# Designing a minibinder for a Klebsiella caspase family protein

The target is a caspase family protein from Klebsiella, possibly a single domain of it. Its site is broad, spanning several strands and the helices and loops around them.

Target sequence: EKRVALVIGNANYASTPALANPRNDAEDIAALLRELGFEVLLELDIDKRGMDLAFARFARAAQDADAALFYYAGHGIQREGRNFLMPV

The starting design, an 89-residue minibinder: QSKFSYLKNVKGVDLNGDGEDDVIELRFKAYTDKEAFSEVLSKEETDKIFALLEKPIEENKNEPEPEPFKDANGNIVEPKPQVKIYLLQ

All structures and binding effects here are computed predictions, with no experimental measurement behind them. Each design makes one mutation in the current lead, which is initially the starting design.

## The hydrophobic patches and the paired strand

Does V to P at position 10 reduce the binder's predicted affinity? No, it raises it. In this binder loop, valine touches the target's F55, while proline reaches both F55 and D52. Its ring may steady the loop, although the binder's D21 loses a salt bridge to target K48. This design becomes the current lead.

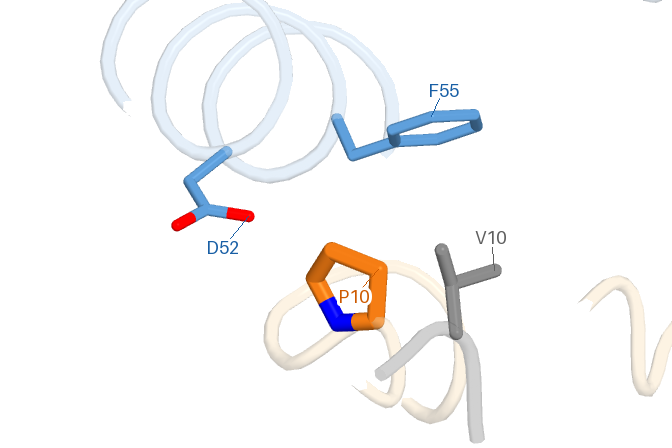
V to P at position 10 beside D52 and F55, with the old side chain gray, the new one orange and target residues blue. Dashes in these pictures mark polar contacts in a single prediction; the description keeps to bonds found in a majority of the models.

Would V to T at position 23 be worth keeping? No, predicted binding declines. The loop valine rests against the target's F84 and M86, but threonine keeps only F84. The two are similar in shape, so the hydroxyl probably suits this hydrophobic patch poorly.

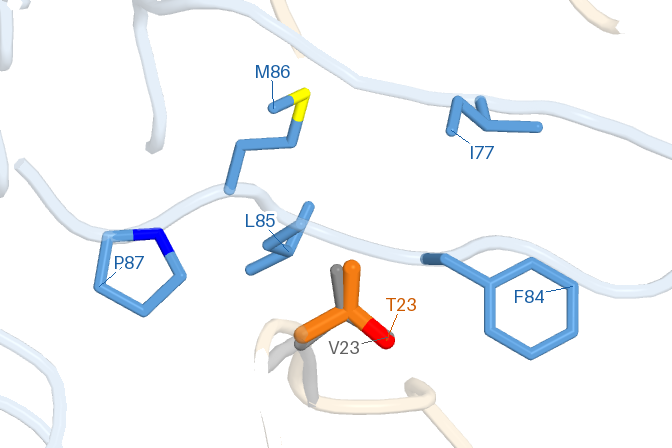
V to T at position 23, near target F84 and M86.

Would L to F at position 88 compromise the binder's hold? Unlikely; the modelled hold stays about the same. This strand residue keeps its backbone hydrogen bond to target A68 and trades contact with F58 for F70, which the binder's F28 loses. The exchanges may cancel out, and leucine stays.

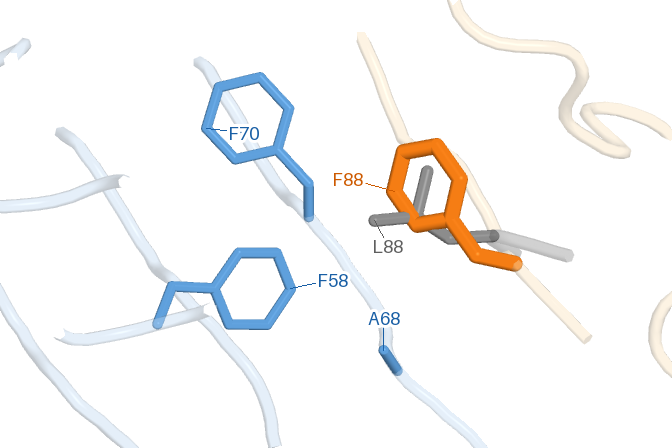
L to F at position 88, among target F58, A68 and F70.

Does Q to L at position 82 reduce affinity? Yes, the prediction is weaker binding. Both residues hydrogen-bond through the strand backbone to target G74 and touch G76, but leucine loses Y72. Glutamine's polar amide may be better suited to lying beside this glycine-rich stretch.

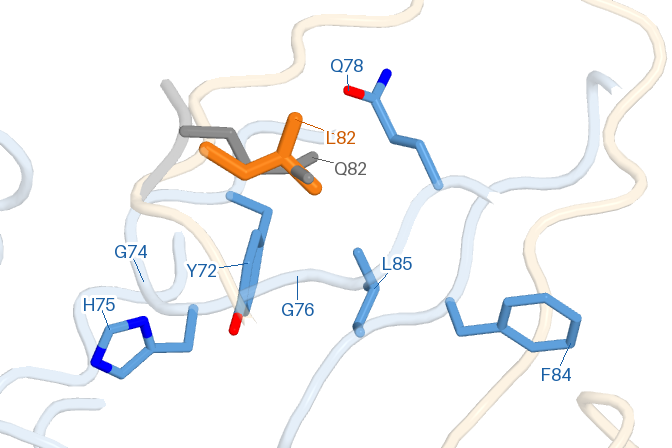
Q to L at position 82, near target Y72, G74 and G76.

Is L to M at position 15 worth adopting? No, computed binding declines. The loop leucine only grazes the target's I77 and R79, whereas methionine settles against I77 and F84. Elsewhere, contacts with target H75 and Y72 disappear and others form, leaving no clear explanation for the decline.

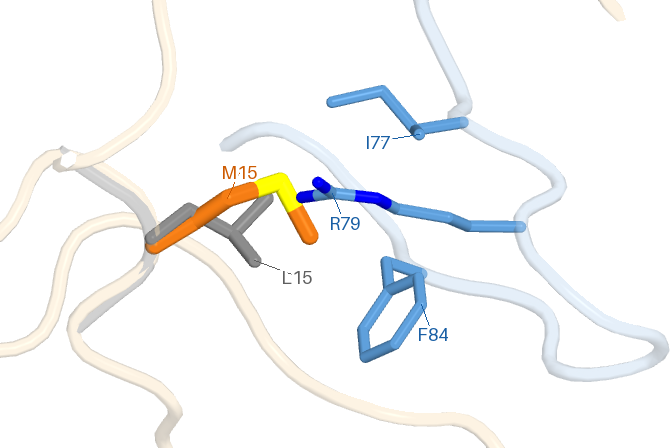
L to M at position 15, with target I77, R79 and F84.

Would V to S at position 83 loosen the hold? Probably not; it is predicted to stay much the same. On the binder's strand, valine lies against target Y71 and A73, while serine hydrogen-bonds to Y71. That bond may offset the lost hydrophobic contact. The current lead keeps valine.

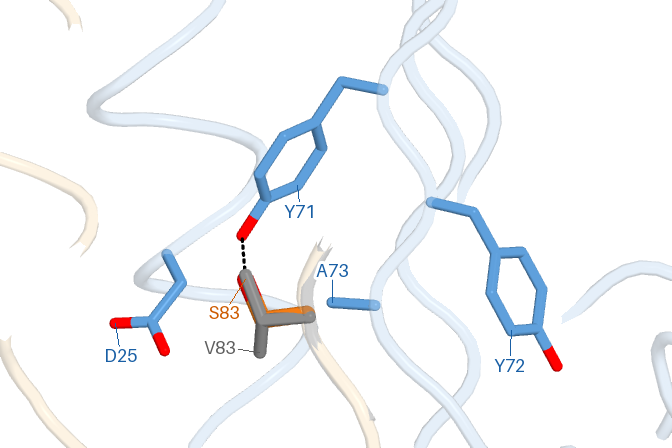
V to S at position 83, beside target Y71 and A73.

## The second helix and the strand's flanks

Does P to A at position 56 lower predicted affinity? No, it raises it. Both residues touch target D25, and no new contact appears to explain the gain. Proline lacks the backbone NH used in helical hydrogen bonding, so alanine may better suit the binder's second helix. The current lead now carries P10 and A56.

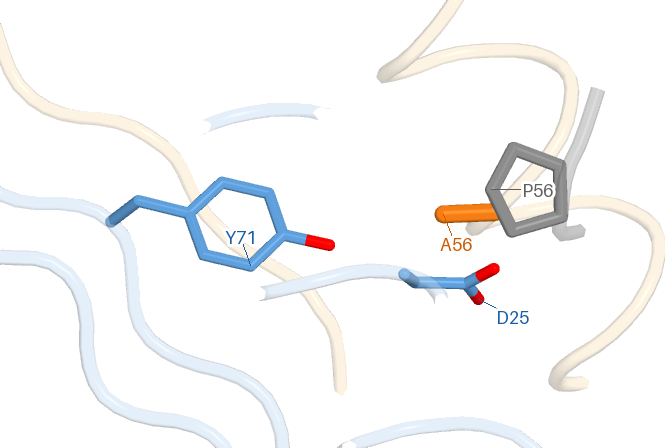
P to A at position 56, near target D25 and Y71.

If I to L at position 85 were adopted, would it help? Not especially; predicted binding barely changes. Either isomer sits against target Y71, suggesting that this strand position is insensitive to where the side chain branches. Isoleucine stays.

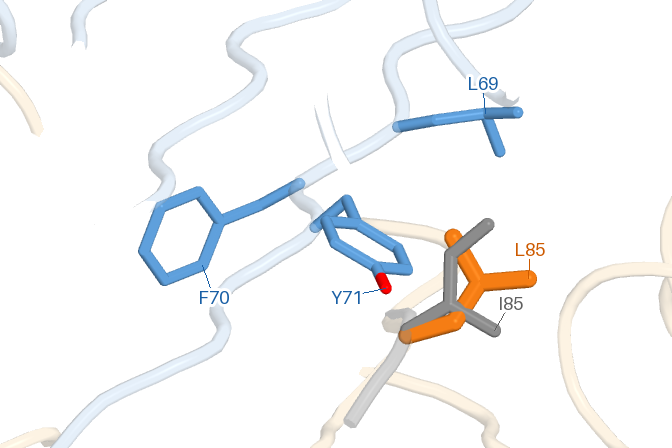
I to L at position 85, next to target Y71.

Would K to Y at position 80 weaken the hold? Unlikely; the computed hold is about the same. Tyrosine preserves the strand's backbone hydrogen bond to target G76 and adds contact with G76, I77 and Q78. The binder's L26 loses its backbone bond to target N83, perhaps offsetting this. Lysine remains.

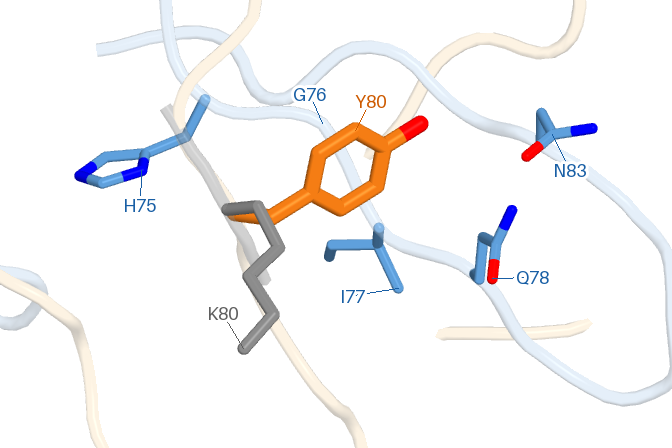
K to Y at position 80, along target G76, I77 and Q78.

Does L to V at position 52 reduce affinity? No, predicted affinity is essentially unchanged. From the binder's second helix, the shorter valine still reaches target D28, I29 and L32, which probably explains the tolerance. The current lead retains leucine.

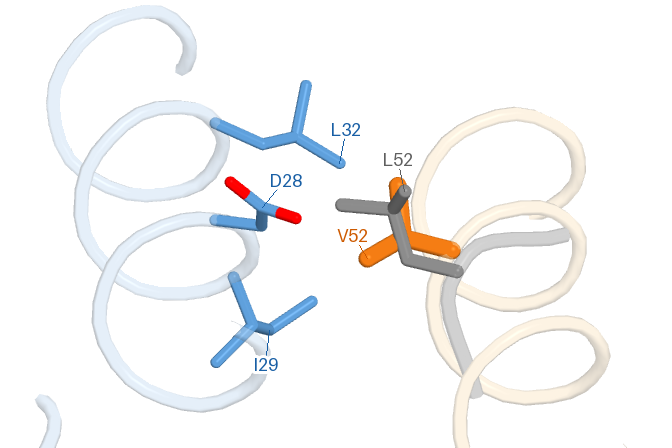
L to V at position 52, facing target D28, I29 and L32.

Would P to L at position 79 be worth keeping? Not especially; modelled binding hardly moves. Just before the paired strand, proline touches target I77 and M86, and leucine adds H75. The extra contact brings no evident benefit, and proline stays.

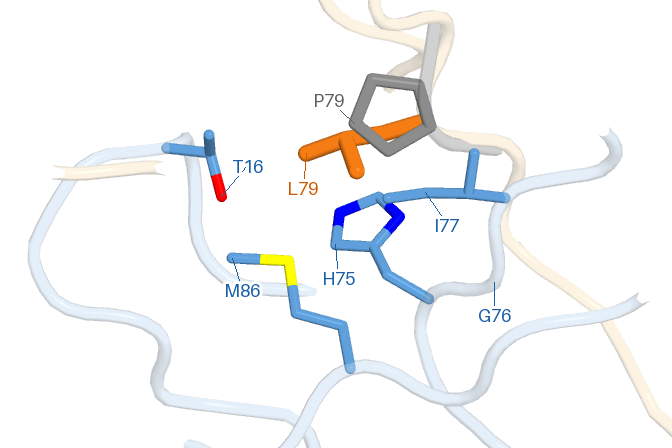
P to L at position 79, near target H75, I77 and M86.

## Charged surfaces, the amino terminus and the glycine-rich stretch

Would R to D at position 27 compromise the hold? Unlikely; it is predicted to tighten. Neither residue makes lasting contact with the target from this loop, so contacts do not explain the gain. Reversing the charge might alter longer-range electrostatics or the loop's shape. D27 joins P10 and A56 in the current lead.

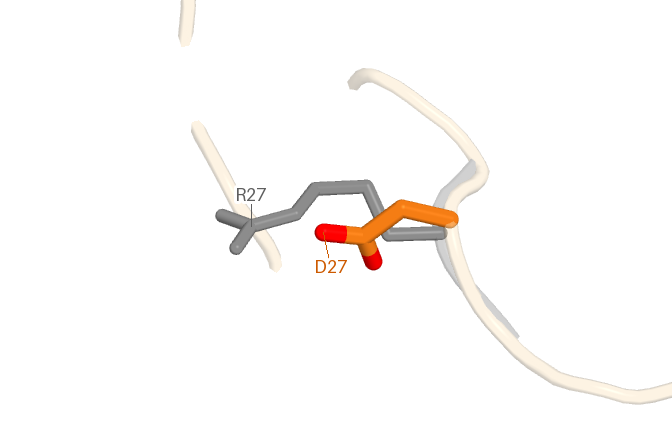
R to D at position 27, with no target residue close enough to be drawn.

Does E to S at position 59 cost affinity? No, the prediction stays about level. Both residues touch target N21 from the second helix, and serine removes a negative charge close to target D25. That repulsion apparently matters little, and glutamate is retained.

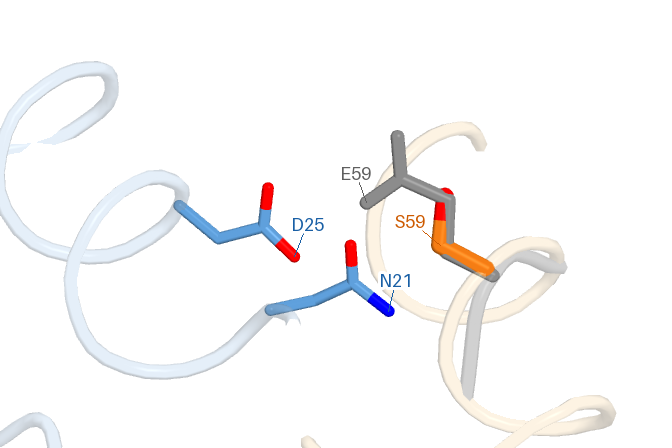
E to S at position 59, beside target N21 and D25.

Is E to H at position 45 worth adopting? Not especially; computed binding barely changes. This helix residue still touches target L36, while its salt bridge to R3 becomes a hydrogen bond. The backbone of binder L41 also bonds to R3, possibly compensating. Glutamate stays.

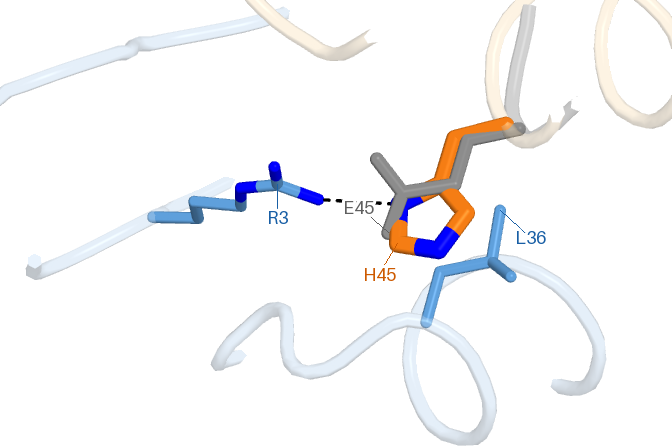
E to H at position 45, with target R3 and L36.

Would F to Y at position 4 undermine the hold? Unlikely; the predicted hold is much the same. Either ring in this binder loop lies against target A62 and A68, and the added hydroxyl finds no steady hydrogen-bond partner on the target. Phenylalanine remains.

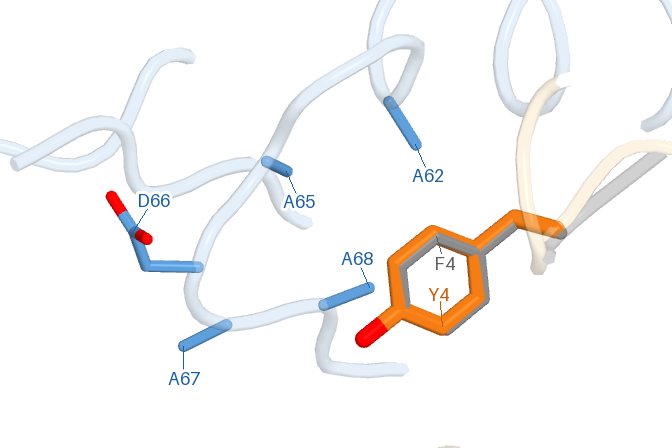
F to Y at position 4, against target A62 and A68.

Does Q to F at position 82 reduce predicted affinity? Yes, it does. Phenylalanine keeps the backbone bond to target G74 and the contacts with Y72 and G76, and adds I77, Q78 and N83. Since leucine also fares worse here, the likelier common cause is replacing a polar amide with a hydrophobic group, rather than losing Y72. Glutamine stays.

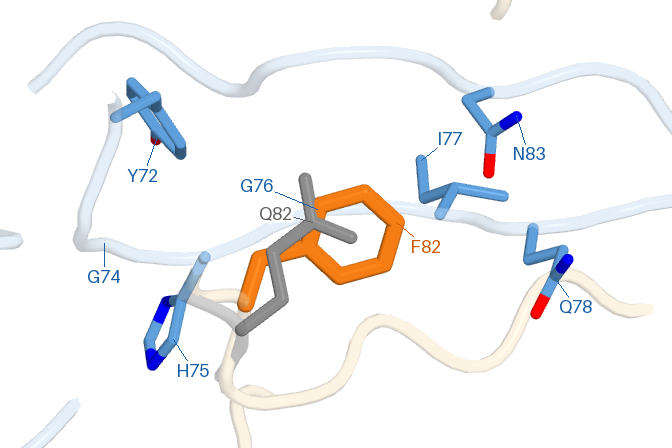
Q to F at position 82, among target Y72, G74, G76, I77, Q78 and N83.

## What the target wants from a binder

The best design combines V to P at position 10, P to A at position 56 and R to D at position 27. It is predicted to bind far better than the starting design, with a confidently modelled interface.

Its sequence: QSKFSYLKNPKGVDLNGDGEDDVIELDFKAYTDKEAFSEVLSKEETDKIFALLEKAIEENKNEPEPEPFKDANGNIVEPKPQVKIYLLQ

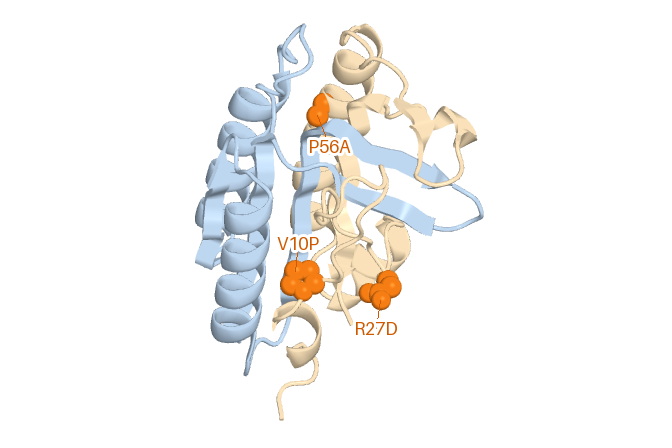
The whole final complex, with the target pale blue, the binder pale orange and side chains that differ from the start as orange spheres.

The predictions favor a binder strand whose positions 80, 82, 84, 86 and 88 pair through the backbone with target G76, G74, Y72, F70 and A68. Along it, glutamine is preferred at 82, while 80, 83, 85 and 88 each tolerate the alternative tried.

Around that strand, the models place hydrophobic binder residues on hydrophobic target surfaces: an aromatic ring at 4 against A62 and A68, proline at 10 against F55, valine at 23 against F84 and M86, and aliphatic side chains at 49 and 52 along the helix carrying L32 and L36. Binder E25, E45 and D71 form salt bridges with target R82, R3 and R79, though histidine serves about as well at 45. Alanine is favored over proline at 56, and aspartate over arginine at 27.

The predictions argue against threonine at 23, methionine at 15, and leucine or phenylalanine at 82. A side chain that touches more of this target does not necessarily improve predicted binding.